# A nanobody against an enterocin immunity protein

The target was the enterocin immunity protein of Lactobacillus helveticus.

Target sequence: MYQEDKNDLKIWLLNNITDLLVDKNTKPEERKVLLNAKHQLETGESANYVCNLIRVGLDPLSWQSKLSKGVTKFHYEIANGARPVSHQGGHLAVQLWA

Starting nanobody, numbered sequentially along the chain: QVKLEESGGGLVQAGRSLRLSCAASEHLSRFAAMGWFRQAPGKERESVAVIIDFIDLISYADSVKGRFTISRDNAKKTLYLQMNSLKPEDTAVYYCAAYQYGNYGELSWGQGTQVTVSS

Co-folded model of the target and the binder:
């Protein structure tokens, strides 16, 4: 049974994004991904869609070993833990095996 | 399903240039990210260059930065990799890859084009 976790995911995303945006170690390229995600959430885009955009934006930076420690943790959580009530979006980490 | 087809590979002397093309079966606006990977014999596939469309960001592997340029032509549905100052270490099969909007978690891949750089 899936319930009202859409707001929970949105809040979780905004909290993490806000924390990372004030983190001095967050890199300029990572900030572009995070600011885009924050803007999309604030203008009403679904949390699931924004979660997907974050994964797609961060995967290329991860492939080139360019993620800061804090953003690496967030990226991992999105791939494995930050999910809607359904489990459809959890494994962008699979892309790294190619 | 998207089809990606690489071309432009070949044998080239060190110091020379080569331009790879990747023809897509769909308009490039359908892709959230596109890029080039390469795989040398006995080595793992590595990312070379990427465009992240929705934030207008281009990122390069350190080993090619300053020598390679990724670009695209939307009218031709084509992604390019301009490879200048080629070195024997650039010898690899080069693959085009892309993320489609709405297709979570899977890259689409081309078949690859061989680049061989002789000293």
């Amino acid at each position: 049974m899936y319930q009202e976790d859409k707001n929970d995911l949105k809040i979780w995303l905004l909290n993490n994004i806000t924390d990372l945006l004030v983190d001095k170690n967050t890199k300029p390229e990572e900030r572009k991904v995070l600011l885009n995600a924050k803007h999309q959430l604030e203008t009403g885009e679904s949390a699931n869609y924004v979660c997907n955009l974050i994964r797609v934006g961060l995967d290329p930076l991860s492939w080139q070993s360019k993620l800061s420690k804090g953003v690496t943790k967030f990226h991992y959580e999105i791939a494995n833990g930050a999910r809607p009530v359904s489990h459809q979006g959890g494994h962008l980490a699979v892309q790294l095996w190619a | 399903q998207v089809k990606l087809e690489e071309s432009g590979g070949g044998l080239v002397q060190a110091g020379r240039s080569l331009r790879l093309s990747c023809a897509a079966s769909e308009h490039l606006s359908r892709f959230a990210a596109m890029g080039w990977f390469r795989q040398a014999p006995g080595k793992e596939r590595e990312s070379v260059a990427v465009i992240i469309d929705f934030i207008d960001l281009i990122s390069y592997a350190d080993s090619v930065k300053g020598r390679f340029t990724i670009s695209r032509d939307n009218a031709k549905k084509t992604l390019y990799l301009q490879m200048n100052s080629l070195k024997p270490e650039d010898t690899a099969v080069y693959y085009c890859a892309a993320y489609q909007y709405g297709n979570y978690g899977e890259l689409s891949w081309g078949q690859g084009t061989q680049v061989t750089v002789s000293s």

All structures and effects on binding described here were computed, and none was measured in an experiment.

## CDR1, CDR3 and the target's helical surface

Trial 1, A32N in CDR1, was predicted to diminish binding. Ala32 had only grazed the target's Val56, whereas Asn32 packed against it. Pressing a polar amide onto a hydrophobic side chain may have cost more than the contact returned. The starting design remained the baseline, the best design so far.

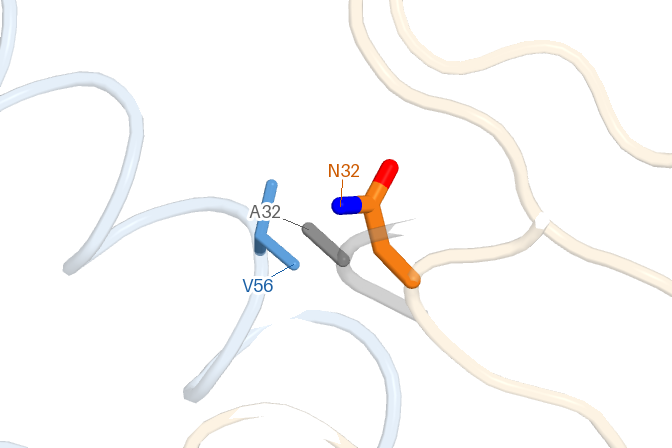
A32N beside target Val56, with the old side chain gray, the new one orange and target residues blue. Throughout, dashed lines are the polar contacts of just the one model drawn; the text follows the consensus of the predictions, so the two can differ.

Trial 2 combined Y99D and L107F in CDR3, and predicted binding was weaker. Tyr99 had packed on target Val56, Asp59 and Trp63 and hydrogen-bonded to Asp59. Short, acidic Asp99 merely brushed Val56, while Phe107 loosened the hold Leu107 had on target Trp63. Either loss could have mattered.

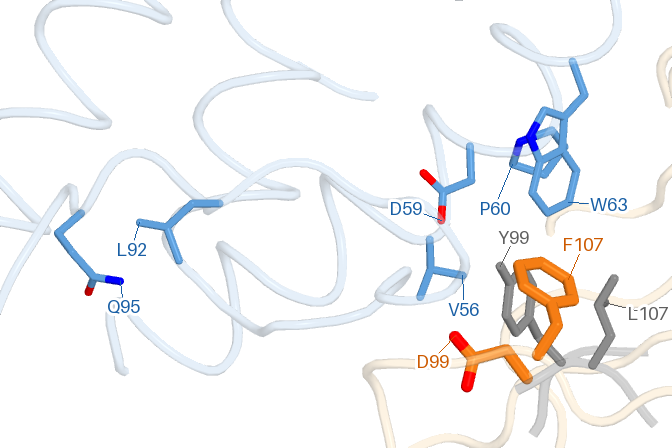
Y99D and L107F with target Val56, Asp59, Pro60 and Trp63.

In trial 3, Y104G in CDR3 was predicted to boost binding, and it entered the baseline. Tyr104 had packed on target Asn52, whereas Gly104 only skimmed target Arg55. The binder's Ala32 now packed on target Val56, so removing the ring may have let the loops settle differently.

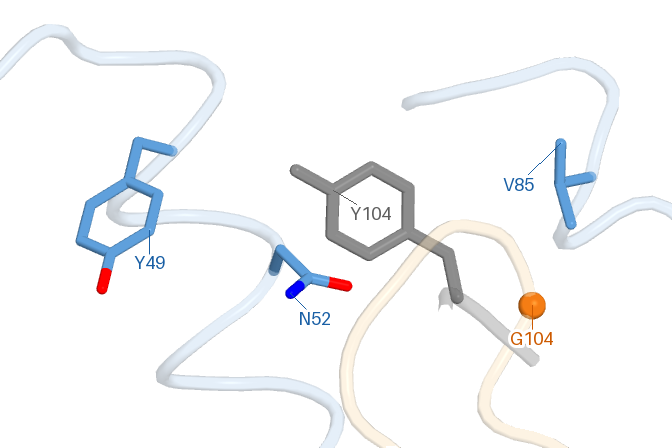
Y104G with target Tyr49, Asn52 and Val85.

Trial 4 made I52V, I58M, Y99K and L107V, and predicted binding was far weaker. No reliable pose emerged. In the baseline, Ile52 had packed on target Gly57, Pro60 and Leu61, and Tyr99 and Leu107 on target Trp63. Shortening two hydrophobic side chains while replacing a ring with a charge plausibly undermined this patch.

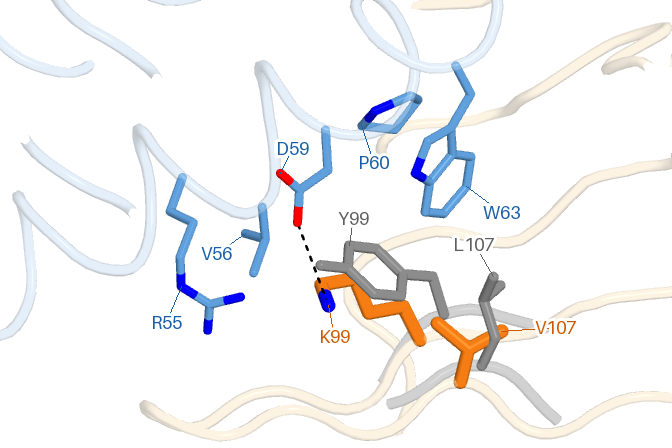
Y99K and L107V with target Arg55, Val56, Asp59, Pro60 and Trp63.

Y101V, the CDR3 substitution of trial 5, was predicted to be harmful. Tyr101 had lightly touched target Leu53, whereas Val101 packed on target Tyr49, Asn52, Leu53 and Val56. The binder's Ala32 lost its packing on Val56, but the contacts did not clearly explain the decline.

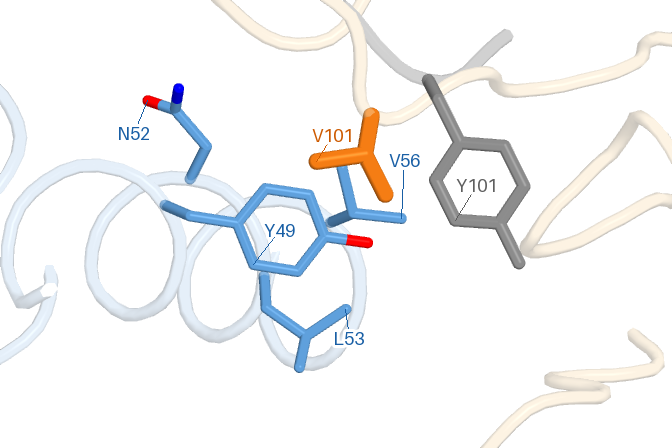
Y101V with target Tyr49, Asn52, Leu53 and Val56.

Trial 6 introduced G105L in CDR3, which was predicted to diminish binding. Leucine packed on target Asn52 and Arg55, where glycine had made no stable contact. However, the binder's Ala32 came away from target Val56, and its Ile52 from target Pro60 and Leu61. In this baseline, the local gain seemed to come at the expense of other loops.

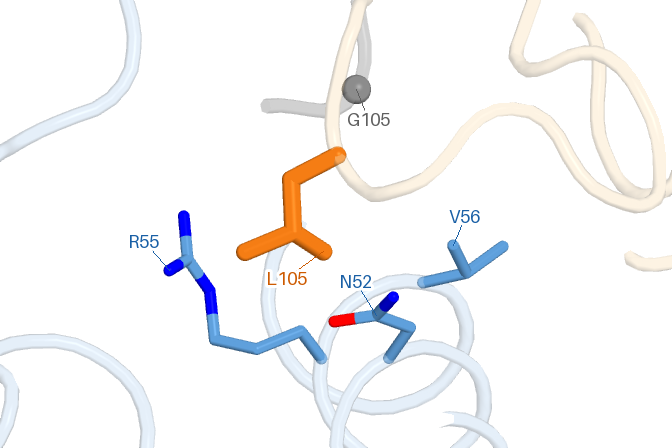
G105L with target Asn52, Arg55 and Val56.

## CDR2 and the tip of CDR3

Predicted binding was weaker in trial 7, which combined I55L, L57Y, G102L and L107M. In CDR2, Leu55 and Tyr57 both reached target Leu61, but Leu55 gave up target Asn36 and Tyr57 gave up target Lys32. Leu102 found no stable partner, and Met107 kept the packing on target Trp63. The binder's Val50 and Phe54 also lost contact with target Pro60 and Leu53, suggesting a less favorable seating of CDR2.

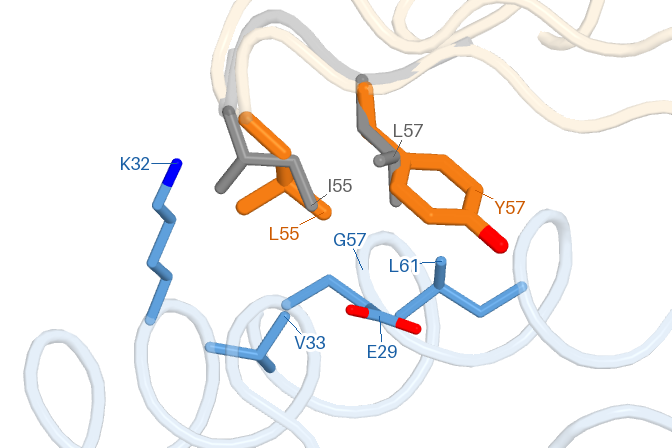
I55L and L57Y with target Glu29, Lys32, Val33, Gly57 and Leu61, the old binder laid onto the new pose.

Trial 8 combined F54Y, L57V, S59T and N103D, and predicted binding was stronger. All four joined the baseline. Tyr54 kept much of the phenylalanine's packing and added a hydrogen bond to the backbone of target Leu53. Val57 still packed on target Glu29 and Lys32. Thr59 lost serine's bond to target Glu29 but added packing on target Leu61 and Gln64, while still bonding to Gln64 and Lys66. Asp103 made a backbone hydrogen bond with target Asn52, where Asn103 had no stable contact. The credit could not be divided among them.

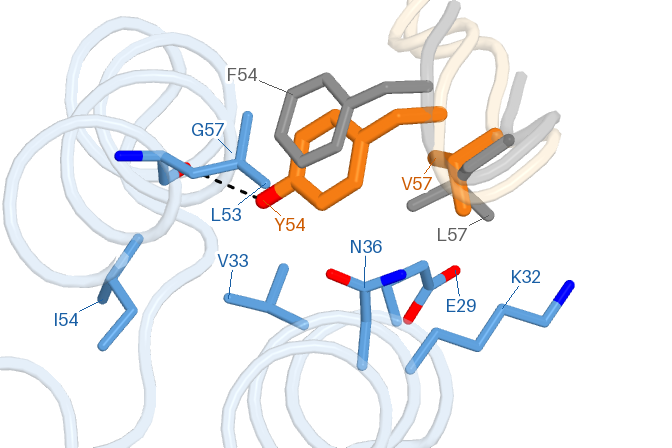
F54Y and L57V with target Glu29, Lys32, Val33, Asn36, Leu53 and Gly57.

In trial 9, G104Y and G105L together were predicted to be helpful, and both were carried forward. The restored Tyr104 only brushed target Asn52. Leu105 replaced glycine's backbone hydrogen bond to target Arg55 with packing on Asn52 and Arg55, and the binder's Tyr54 gained packing on target Val56. Since G105L had been unfavorable in trial 6, its value apparently depended on Tyr104, the trial 8 substitutions, or both.

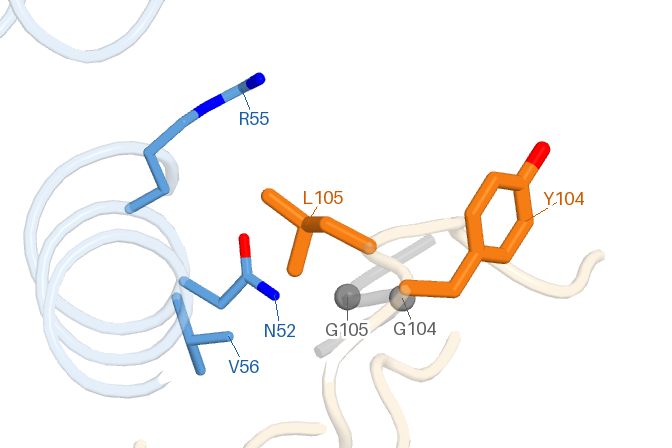
G104Y and G105L with target Asn52, Arg55 and Val56.

Trial 10, with A32Y, I55V, T59S and Y104G, was predicted to diminish binding. Tyr32 gained a hydrogen bond to target Tyr49 and packing on Leu53 and Val56, while Val55 kept isoleucine's partners. Ser59, however, lacked threonine's packing and its bond to target Lys66, and the binder's Asp103 lost its bond to target Asn52. These losses may have outweighed the gains.

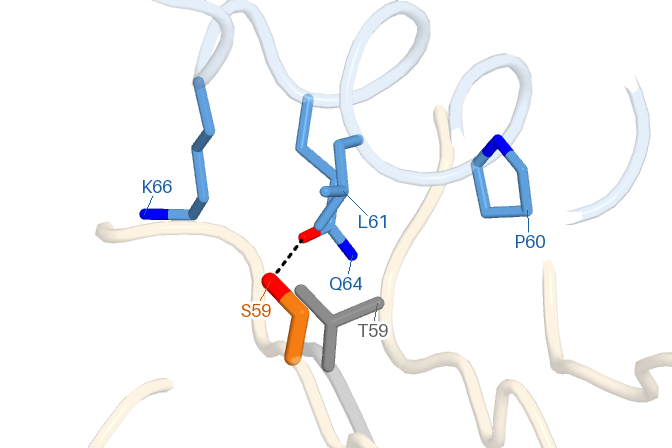
T59S with target Pro60, Leu61, Gln64 and Lys66.

## The surface from target Asn52 to Trp63

Trial 11 made A33T, I52V, Y99W and D103G, a set predicted to be very harmful. Thr33 and Val52 touched the same target residues as their predecessors. Trp99 still packed on target Val56 and Trp63 but, lacking tyrosine's hydroxyl, did not bond to target Asp59. Gly103 lost the bond to target Asn52. Similar packing apparently could not make up for the missing polar contacts.

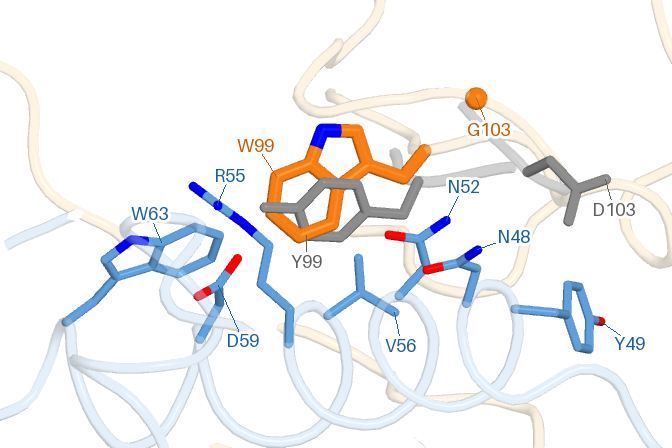
Y99W and D103G with target Asn52, Arg55, Val56, Asp59 and Trp63.

With V50R, Y54E, Y99L and D103Q in trial 12, predicted binding was far weaker. The complex could not be modelled with confidence. Val50 had rested on target Pro60, and Tyr54 on target Asn36, Leu53, Val56 and Gly57. Putting charges on these largely nonpolar surfaces was a likely cause, as was losing the Tyr99 ring.

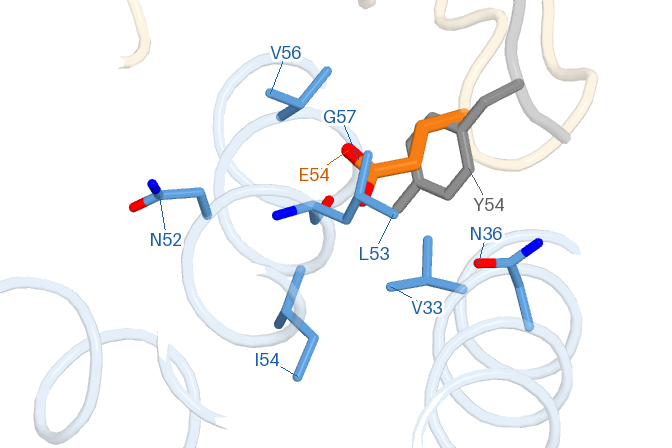
Y54E with target Asn36, Leu53, Val56 and Gly57, the variant laid onto the earlier design's pose.

Trial 13 changed CDR3 with Y101P, D103I, Y104F and L105M, and was predicted to diminish binding. Pro101 kept contact with target Leu53 and added Tyr49, while Phe104 stayed peripheral. Ile103 lost the backbone bond to target Asn52, and Met105 only grazed target Arg55 where leucine had packed on both residues. The loop seemed to have loosened its grip.

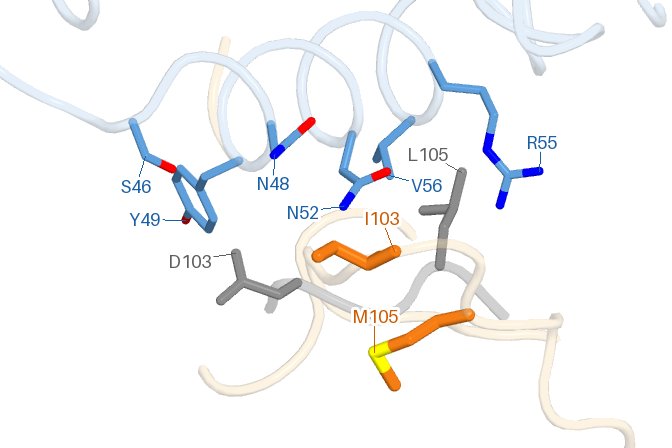
D103I and L105M with target Asn48, Tyr49, Asn52, Arg55 and Val56.

Trial 14 tested L107F alone, and it was predicted to be harmful. Leu107 had packed on target Trp63, but Phe107 made no lasting target contact. The rigid ring probably fitted this space less well than branched leucine. This substitution could thus have contributed to the result of trial 2.

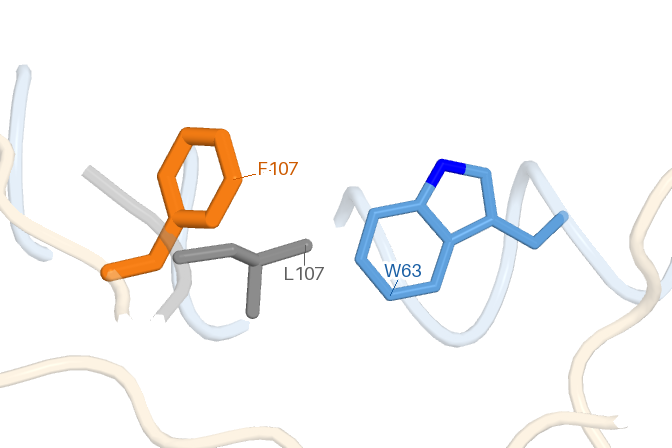
L107F beside target Trp63.

In trial 15, Y54F, V57L, D103G and L105G left predicted binding weaker. Phe54 had no hydroxyl to bond to the backbone of target Leu53, Leu57 lost target Lys32, and Gly105 made only glancing contacts in place of leucine's packing. Gly103 kept the backbone bond to target Asn52, showing that this bond did not strictly require aspartate.

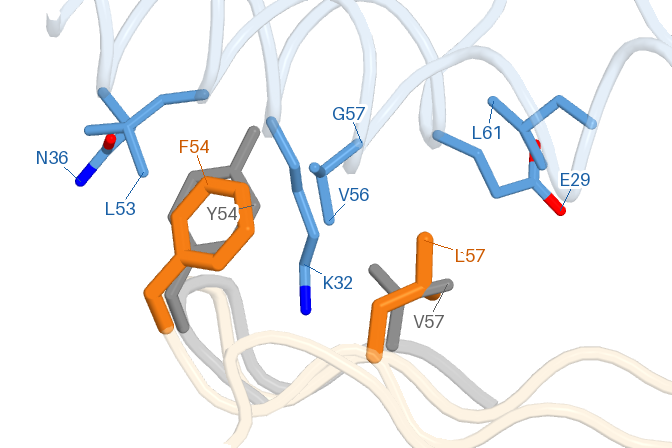
Y54F and V57L with target Glu29, Lys32, Asn36, Leu53, Val56 and Gly57.

Trial 16 paired T59S with Y99L and was predicted to diminish binding greatly. Ser59 kept only a hydrogen bond to target Gln64. Leu99 stayed on target Val56 but left Asp59 and Trp63 for Leu96 and Trp97 as the pose shifted. The binder's Tyr101, Asp103 and Leu105 lost contacts too, suggesting that the replaced residues had helped orient the whole nanobody.

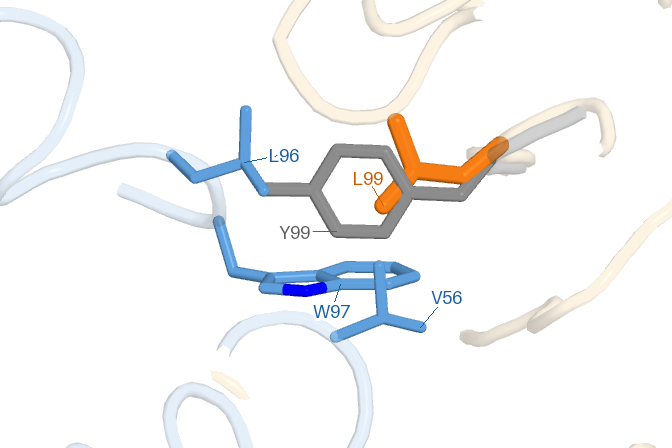
Y99L with target Val56, Leu96 and Trp97, the old binder laid onto the new pose.

For L107W in trial 17, predicted binding was weaker. Trp107 went beyond leucine's contact with target Trp63, packing on Val56 and Pro60 and hydrogen-bonding to Asp59. Yet the binder's Tyr99 lost its own bond to Asp59, and its Thr59 and Tyr60 lost bonds to target Lys66 and Gln64, respectively. The bulky indole appeared to displace existing interactions.

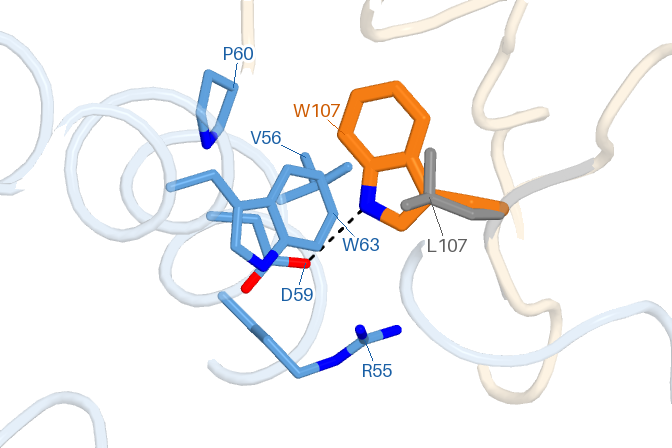
L107W with target Arg55, Val56, Asp59, Pro60 and Trp63, the old binder laid onto the new pose.

Trial 18 combined A32F, V57E, Y99G and Y101G, which were predicted to be very harmful. No trustworthy pose was found. The glycines removed rings that had packed on target Leu53, Val56 and Trp63, and Glu57 put an acid at a position that had faced target Glu29. Any of these changes, or the added bulk of Phe32, could have contributed.

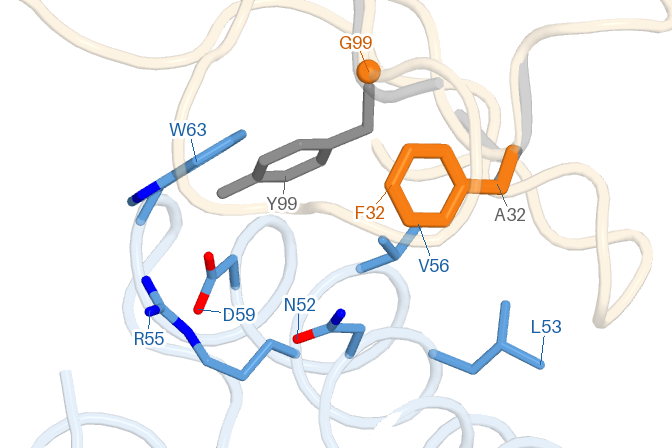
A32F and Y99G with target Asn52, Leu53, Val56, Asp59 and Trp63, the variant laid onto the earlier design's pose.

## The whole interface

The best design was the baseline from trial 9, which differed from the start by F54Y, L57V, S59T, N103D and G105L. Its interface was modelled with confidence, and its predicted binding was far stronger than that of the start.

Final nanobody: QVKLEESGGGLVQAGRSLRLSCAASEHLSRFAAMGWFRQAPGKERESVAVIIDYIDVITYADSVKGRFTISRDNAKKTLYLQMNSLKPEDTAVYYCAAYQYGDYLELSWGQGTQVTVSS

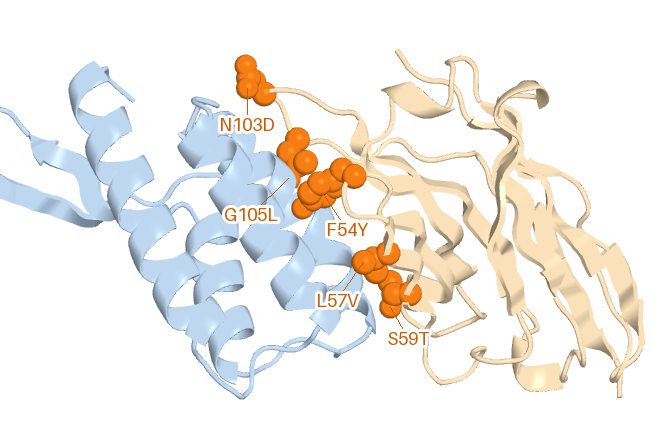
The final complex, with the target pale blue, the binder pale orange and the side chains that differ from the start as orange spheres.

The predictions favored hydrophobic cover over the target's Leu53, Val56, Pro60 and Trp63, supported by well-placed hydrogen bonds. Binder Tyr99 supplied both, with its ring on target Val56 and Trp63 and a bond to Asp59. Every variant that replaced it fared worse, although each carried other substitutions. Nearby, binder position 107 was best served by leucine, with Phe37 and Ser47 also meeting target Trp63.

In CDR2, the favored design had aliphatic residues at 50 and 52 against target Pro60, and at 55 and 57 against target Lys32 and its neighbors. Binder Tyr54 combined packing with a bond to the backbone of target Leu53, while Thr59 and Tyr60 bonded to target Gln64 and Lys66. In CDR3, binder Tyr101 rested on target Leu53, Gly102 and Asp103 made backbone bonds with target Asn52, and Leu105 packed on Asn52 and Arg55, a choice favored only in the right surroundings.

The predictions argued against aromatic rings at binder position 107, asparagine at 32 and valine at 101. Less directly, they argued against replacing Tyr99 or placing charges at 50, 54 and 57. Added contacts were often a poor trade when established ones were lost elsewhere.